# Shaping a nanobody against an archaeal WYL domain protein

The target is a WYL domain-containing protein from Archaea, and the sequence used here may be just one domain of it. The site is a stretch of strands and neighbouring loops, where aromatic and aliphatic side chains lie beside charged ones.

Target sequence: MVSLTKAEKDKLKEILTKSKDKEAKEIIKKIDNEKKLKYAYYKKDIKAFLRQAFKEKKKVKIRYYSLSSDEIKWRTVSIYQLGSDFIIAYCHLRNEERTFVTDRISQAAILDESYKIPNG

Starting nanobody (VHH) sequence: QVQLVESGGGLVQAGGSLRLSCAVSGRTFANLLYGWFRQAPGKEREFVAGISYFSGNTYVADSAKGRFTISRDNAKNSVYLQMDSLKPEDTALYYCAALKYWSSDYVRNPSSYDYWGQGTQVTVSS

Folding the sequences together gives this model.
């Protein structure tokens, strides 16, 4: 994934502001709304982020090792329940409710998107 | 510890209906995915249907799609299997089961499940 520097974003917005294209304003809004994510890398910080995201009902981006596929992938999840060694969450990568074993999460970042827990 | 007790089995004529119930007891009902499996004489245990707790996502075996519906009542700690348009091939011992750690990769595999009921017999006569 390619990240733009502040200077590149400012230049792109300058170009788009002069455009008469209908989509230019919406692209400028996306550039203005981009946020840098704060990542947790250590187990205690990852657990704290999961607790915070669940309390605030914010989605969380996790880097997760899947034992069944032997792959590491980023997943955006909506946490439904915290456990001591696992969470129950909706996985937006695969559109399914599942468990994630906390020890298999190597990074986490809280997102601005909110969610609601079904039925409660 | 989770305990699962099935009920509702019996003898029914082909084309008929039965509703199986699974009463769940224990401290962690809300943390599990529940499924129904069946085993006919001489065959391996096969997946029938499964349901998640929070979102109520359902998984249904191809052989049961359109005929069987899984549901749950969280207030009663119960899981149900409504079986319609029954065929003699549906004759089997039906088990309720629960899965502690799940994803779609695990739901259909009986070896993944942590807790099992004793089963309730369904017999469909022609």
């Amino acid at each position: 994934m390619v990240s733009l520097t502040k200077a590149e974003k400012d230049k792109l917005k300058e170009i788009l502001t002069k455009s008469k294209d209908k989509e230019a304003k919406e692209i400028i809004k996306k550039i203005d709304n981009e946020k840098k994510l704060k990542y947790a890398y250590y187990k205690k910080d990852i657990k704290a982020f999961l607790r915070q995201a669940f309390k605030e009902k914010k989605k969380v981006k996790i880097r997760y090792y899947s034992l069944s596929s032997d792959e590491i992938k980023w997943r955006t999840v909506s946490i439904y329940q915290l456990g001591s060694d696992f969470i129950i969450a909706y996985c937006h990568l695969r559109n399914e409710e599942r468990t994630f074993v906390t020890d298999r999460i190597s990074q986490a970042a809280i997102l601005d998107e909110s969610y609601k827990i079904p039925n409660g | 510890q989770v305990q699962l007790v099935e009920s509702g089995g019996g003898l029914v004529q082909a084309g008929g209906s039965l509703r199986l119930s699974c009463a769940v007891s224990g401290r962690t009902f809300a943390n599990l995915l529940y499924g129904w499996f069946r085993q006919a004489p001489g065959k391996e245990r096969e997946f029938v249907a499964g349901i998640s707790y929070f979102s109520g996502n359902t998984y249904v075996a191809d052989s049961a799609k359109g005929r069987f519906t899984i549901s749950r009542d969280n207030a009663k700690n119960s899981v149900y299997l409504q079986m319609d348009s029954l065929k003699p091939e549906d004759t089997a011992l039906y088990y309720c089961a629960a899965l502690k750690y799940w994803s779609s990769d695990y739901v259909r595999n009986p070896s993944s499940y942590d807790y099992w009921g004793q089963g309730t017999q369904v017999t469909v006569s022609s």

Every structure and outcome below is a computed prediction, untested by experiment. Residues are numbered sequentially along each chain, not by an antibody scheme.

The target's strands present Y80, Q81, F86, I88, the run from E96 to T99, and V101, while its loops add S68, D85 and R94. Each mutant is made from, and compared with, the baseline: the best design so far, initially the starting nanobody.

## CDR2 and CDR3 along the target's strands

If you try Y53P and F54I together in the binder's CDR2, what do you anticipate for binding? A predicted improvement. Binder F54 lies against target Y80, Q81, I88, E97 and I117. The smaller isoleucine gives up Q81 and I117 but keeps the rest, including a backbone hydrogen bond to E97. At binder position 53, tyrosine only grazes target E97, and proline grazes both E97 and I88. Proline may steady the loop, or isoleucine may fit more neatly, but their contributions cannot be separated here. Both replacements enter the baseline.

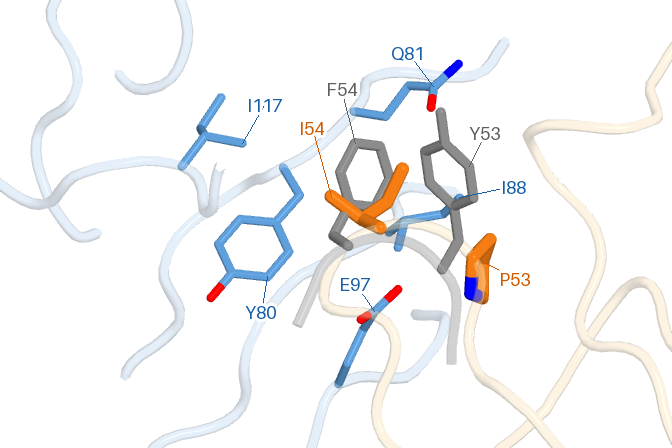
Binder Y53P and F54I, with old side chains in gray, new ones in orange, and target Y80, Q81, I88, E97 and I117 in blue. In every panel, a dashed line is a polar contact in that particular model; the description keeps to bonds found in a majority of the models.

Is the S103N mutant, in CDR3, predicted to be the better binder? No, it is predicted to be comparable. Asparagine rests against target R98 as serine does, and its longer amide adds a hydrogen bond to target S68. However, binder S104 loses its hydrogen bond to target R94, and binder D105 loses its hydrogen bond to S68 and its salt bridge with R94. Gain and losses appear to cancel, so the baseline keeps S103.

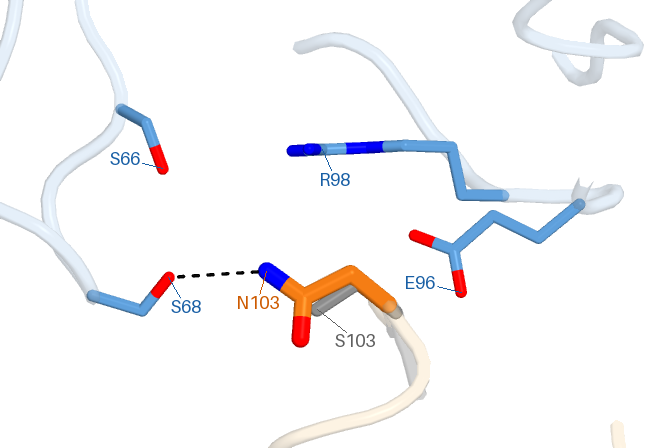
Binder S103N with target S66, S68, E96 and R98.

Y101E with S103G, both in CDR3: keep or toss? Toss; predicted binding worsens. Binder Y101 hydrogen-bonds to target D85 and leans on F86, whereas glutamate only brushes target T99 and V101. Glycine at binder position 103 is left with faint contact to target E96 and R98. Binder N57 and Y59 gain hydrogen bonds to the target's E97 backbone and to E96, respectively, but binder S104 loses one to E96, and binder D105 loses its salt bridge. An acid in place of a ring near target D85 is a plausible cause, though glycine may share the blame.

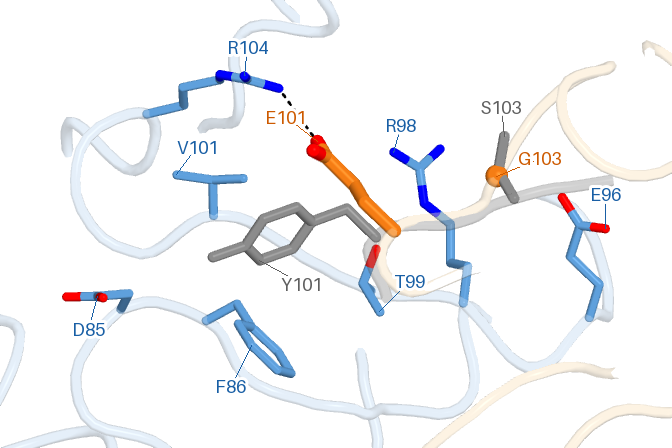
Binder Y101E and S103G with target D85, F86, E96, R98, T99 and V101.

What would you expect from P53V in CDR2? A decline in predicted binding. Proline's light touch on target I88 and E97 disappears, and valine finds no lasting partner. Binder I54 also loses its packing and backbone hydrogen bond with target E97, and binder N31 loses its hydrogen bond to target Q81. These knock-on losses suggest that proline's constrained backbone helps position other residues. P53 stays.

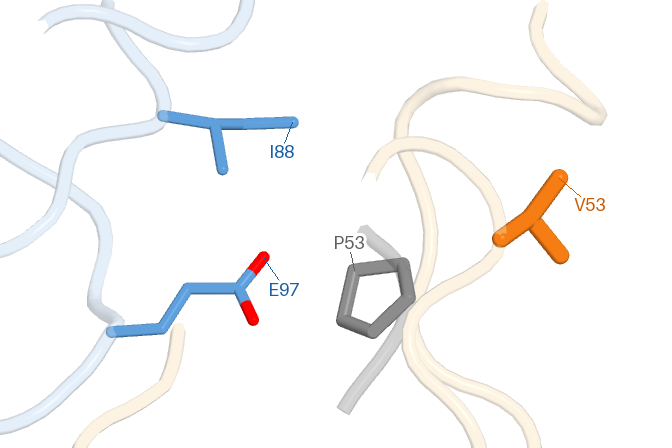
Binder P53V with target I88 and E97.

Does S52W, next door in CDR2, make a better binder? No, the prediction is about the same. Serine hydrogen-bonds to target E97, while tryptophan bonds to that residue's backbone and lies against it. There seems to be room for a large side chain, but no clear reward for this one. The baseline is unchanged.

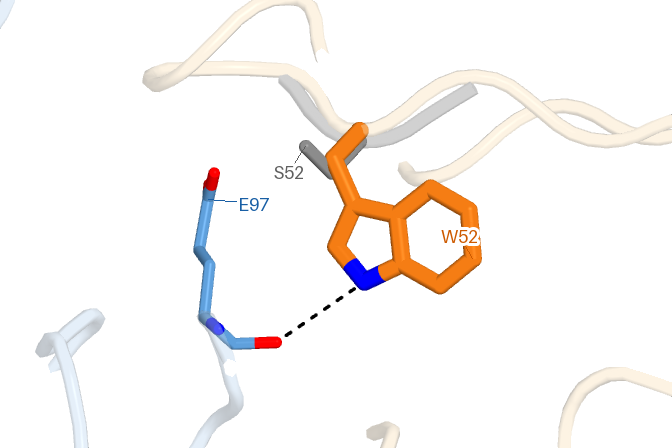
Binder S52W with target E97.

## The surface around target F86, I88 and T99

W102G in CDR3: keep or toss? Toss; predicted binding worsens sharply. Binder W102 spreads across target I88, E97, R98 and T99, and its backbone hydrogen-bonds to T99. Glycine retains only the backbone-to-backbone bond. Binder P53 settles against target I88 and E97, and binder Y101 meets target T99 while losing its bond to D85. The new contacts apparently cannot make up for the broad indole ring.

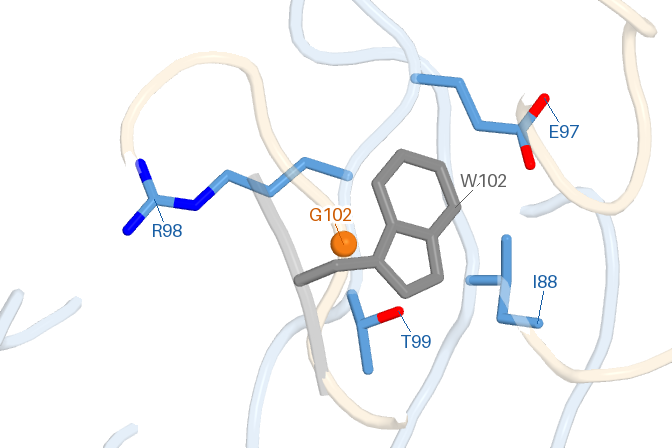
Binder W102G with target I88, E97, R98 and T99.

If you try W102A instead, what do you anticipate? A predicted decline. Alanine preserves the backbone hydrogen bonding to target T99, but the ring's packing is gone, and binder S103 slips off target R98. Binder P53 gains contact with target I88 and E97, and binder I54 with target Q81. The penalty is smaller than with glycine, perhaps because alanine keeps the backbone better ordered. Both mutants point to a need for the side chain itself, and W102 stays.

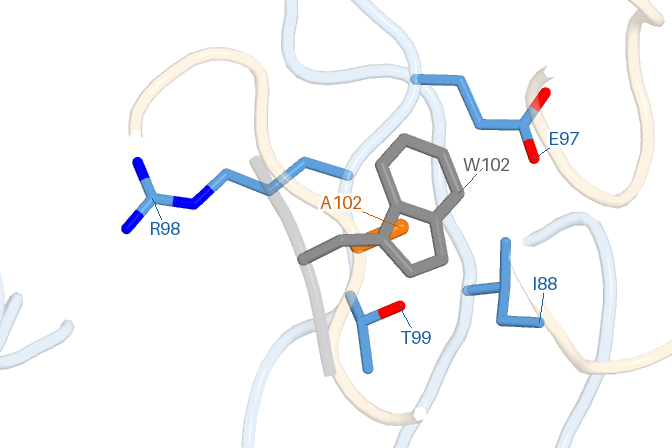
Binder W102A with target I88, E97, R98 and T99.

Is the N31T mutant, in CDR1, predicted to bind better? Yes, it is. Asparagine's hydrogen bond to target Q81 gives way to threonine nestling against target I88, and binder Y101 gains contact with target V101. Threonine's methyl group probably suits the nonpolar I88, while a surface hydrogen bond may be worth little because water competes for it. N31T joins the baseline.

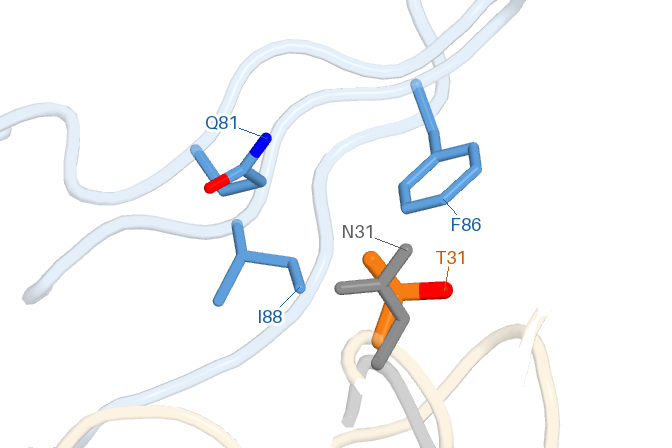
Binder N31T with target Q81, F86 and I88.

Y101D in CDR3: keep or toss? Toss; modelled binding is far worse. Tyrosine hydrogen-bonds to target D85 and sits against F86 and V101. Aspartate trades all of this for a hydrogen bond to target T99. In addition, binder I54 comes away from target I88, and binder S104 loses its backbone bond to target E96. As the Y101E pair also suggests, an acid seems ill suited to a nonpolar patch bordered by the target's own D85.

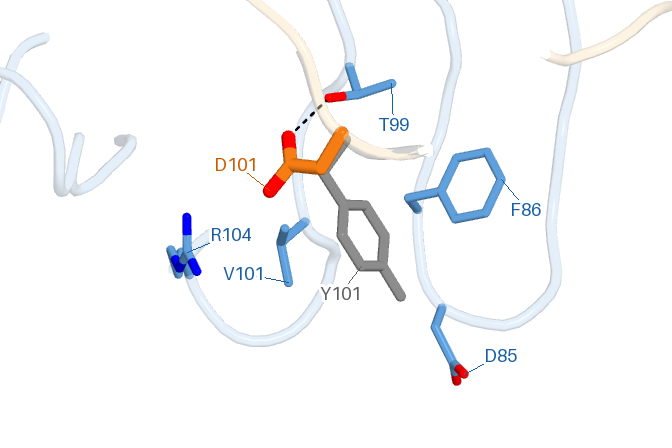
Binder Y101D with target D85, F86, T99, V101 and R104.

## The polar side: target S68, R94, E96 and E97

What outcome would you anticipate for S52D in CDR2? A large decline in predicted binding. Serine hydrogen-bonds to target E97, but the aspartate mutant cannot be placed reliably on the target, so its contacts are unknown. A likely explanation is that a hydroxyl donor becomes a negative charge facing another negative charge. The replacement is dropped.

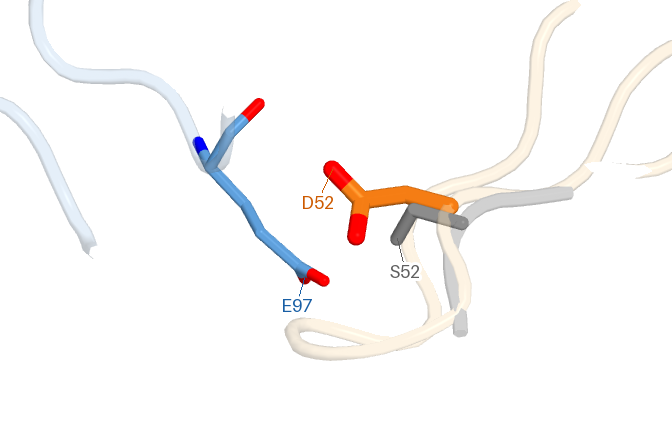
Binder S52D, laid onto the baseline's pose, with target E97.

Is the D105Y mutant, in CDR3, predicted to be the better binder? No, it comes out comparable. Aspartate's salt bridge with target R94 is exchanged for a ring lying against target S68. The salt bridge therefore looks replaceable, possibly because charged groups pay for pairing by shedding water. The baseline retains D105.

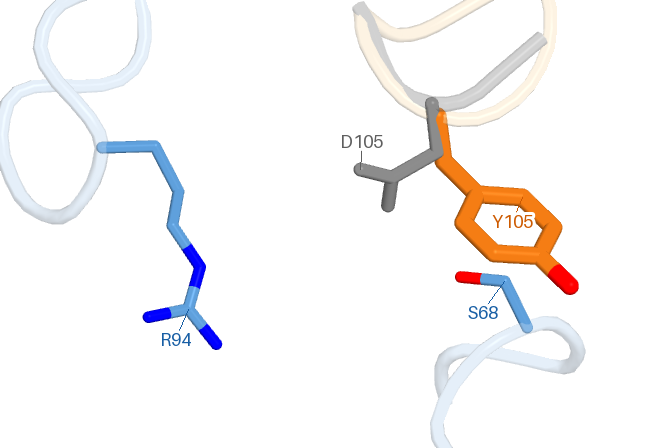
Binder D105Y with target S68 and R94.

Y106Q in CDR3: keep or toss? Either; predicted binding is essentially unaffected. Tyrosine rests on target S68, and glutamine makes no persistent contact with the target. A ring against so small and polar a residue probably contributes little. With nothing gained, Y106 remains in the baseline.

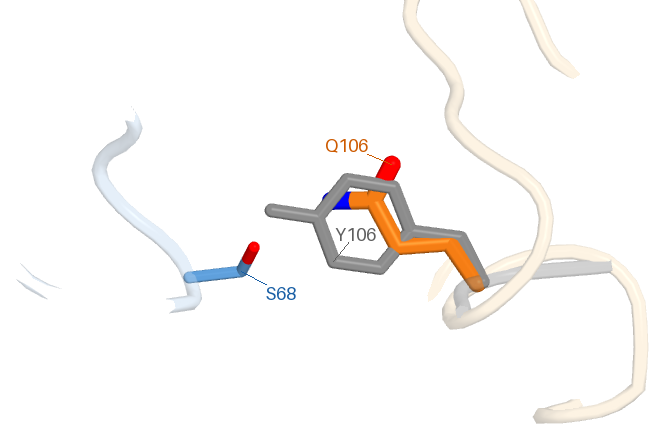
Binder Y106Q with target S68.

If you put P53S into CDR2, what do you expect? A steep predicted decline. Proline only skims target I88 and E97, yet with serine no dependable arrangement of the complex emerges. Such light contacts do not explain so large an effect. Taken with P53V, the result suggests that proline holds the loop in shape, something the flexible serine may do even less well than valine. P53 stays.

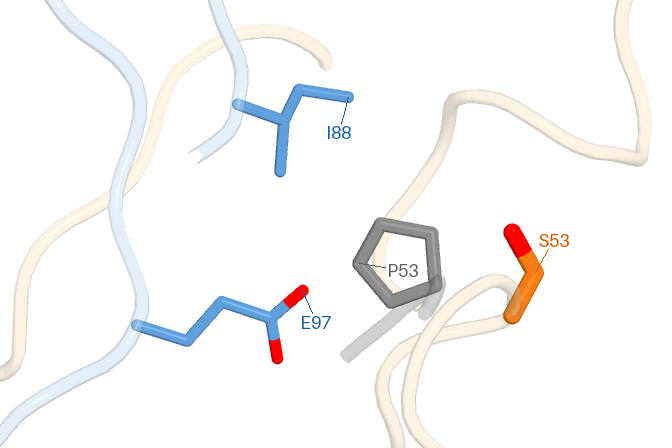
Binder P53S with target I88 and E97.

Does S104N in CDR3 give a better binder? No, predicted binding is similar. Serine hydrogen-bonds to target R94 and E96. Asparagine keeps the side-chain and backbone bonds to E96 and presses against it, but lets go of R94, while binder I54 loses its packing on target E97. The exchange seems roughly even, and the baseline keeps S104.

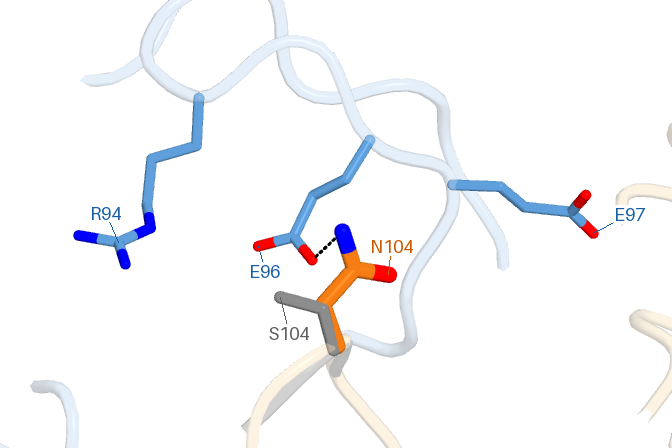
Binder S104N with target R94, E96 and E97.

S52T in CDR2: keep or toss? Keep; predicted binding improves. Threonine preserves serine's hydrogen bond to target E97 and also fits against that residue, presumably through its extra methyl group. Tryptophan contacts E97 too, without a clear benefit, so the advantage may lie in adding compact bulk while retaining the hydroxyl. S52T enters the baseline.

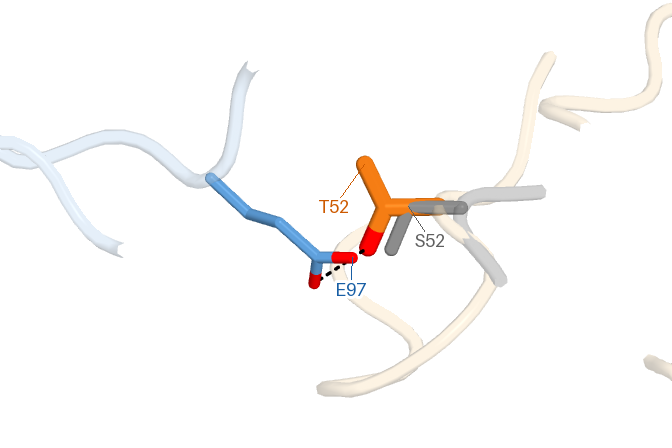
Binder S52T with target E97.

## The whole interface

The best design overall carries N31T, S52T, Y53P and F54I, and is predicted to bind far better than the starting nanobody.

Final sequence: QVQLVESGGGLVQAGGSLRLSCAVSGRTFATLLYGWFRQAPGKEREFVAGITPISGNTYVADSAKGRFTISRDNAKNSVYLQMDSLKPEDTALYYCAALKYWSSDYVRNPSSYDYWGQGTQVTVSS

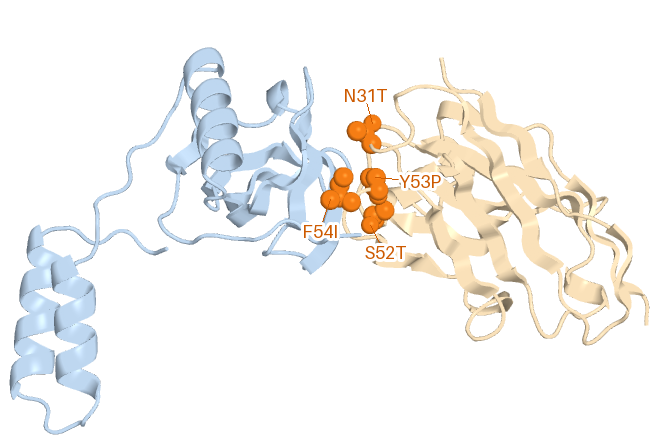
The final complex, with the target in pale blue, the binder in pale orange, and the side chains changed by N31T, S52T, Y53P and F54I as orange spheres.

The predictions favor aromatic anchors in the binder's CDR3: W102 covering target I88 and the strand from E97 to T99, and Y101 against target F86 and V101 with a hydrogen bond to D85. In CDR2 they favor threonine at 52, which both bonds to and fits against target E97, and proline at 53, probably for loop shape. Proline is paired with a nonpolar isoleucine at 54 against target Y80, I88 and E97, while binder S55, never varied, also hydrogen-bonds to E97. In CDR1, threonine at 31 against target I88 is preferred to asparagine bonded to target Q81.

Binder positions 103 to 106 each tolerate the single replacement tried there, with no clear predicted gain. The predictions disfavor shrinking binder W102, exchanging P53 for valine or serine, and placing acids at binder positions 52 or 101, close to the target's own E97 and D85.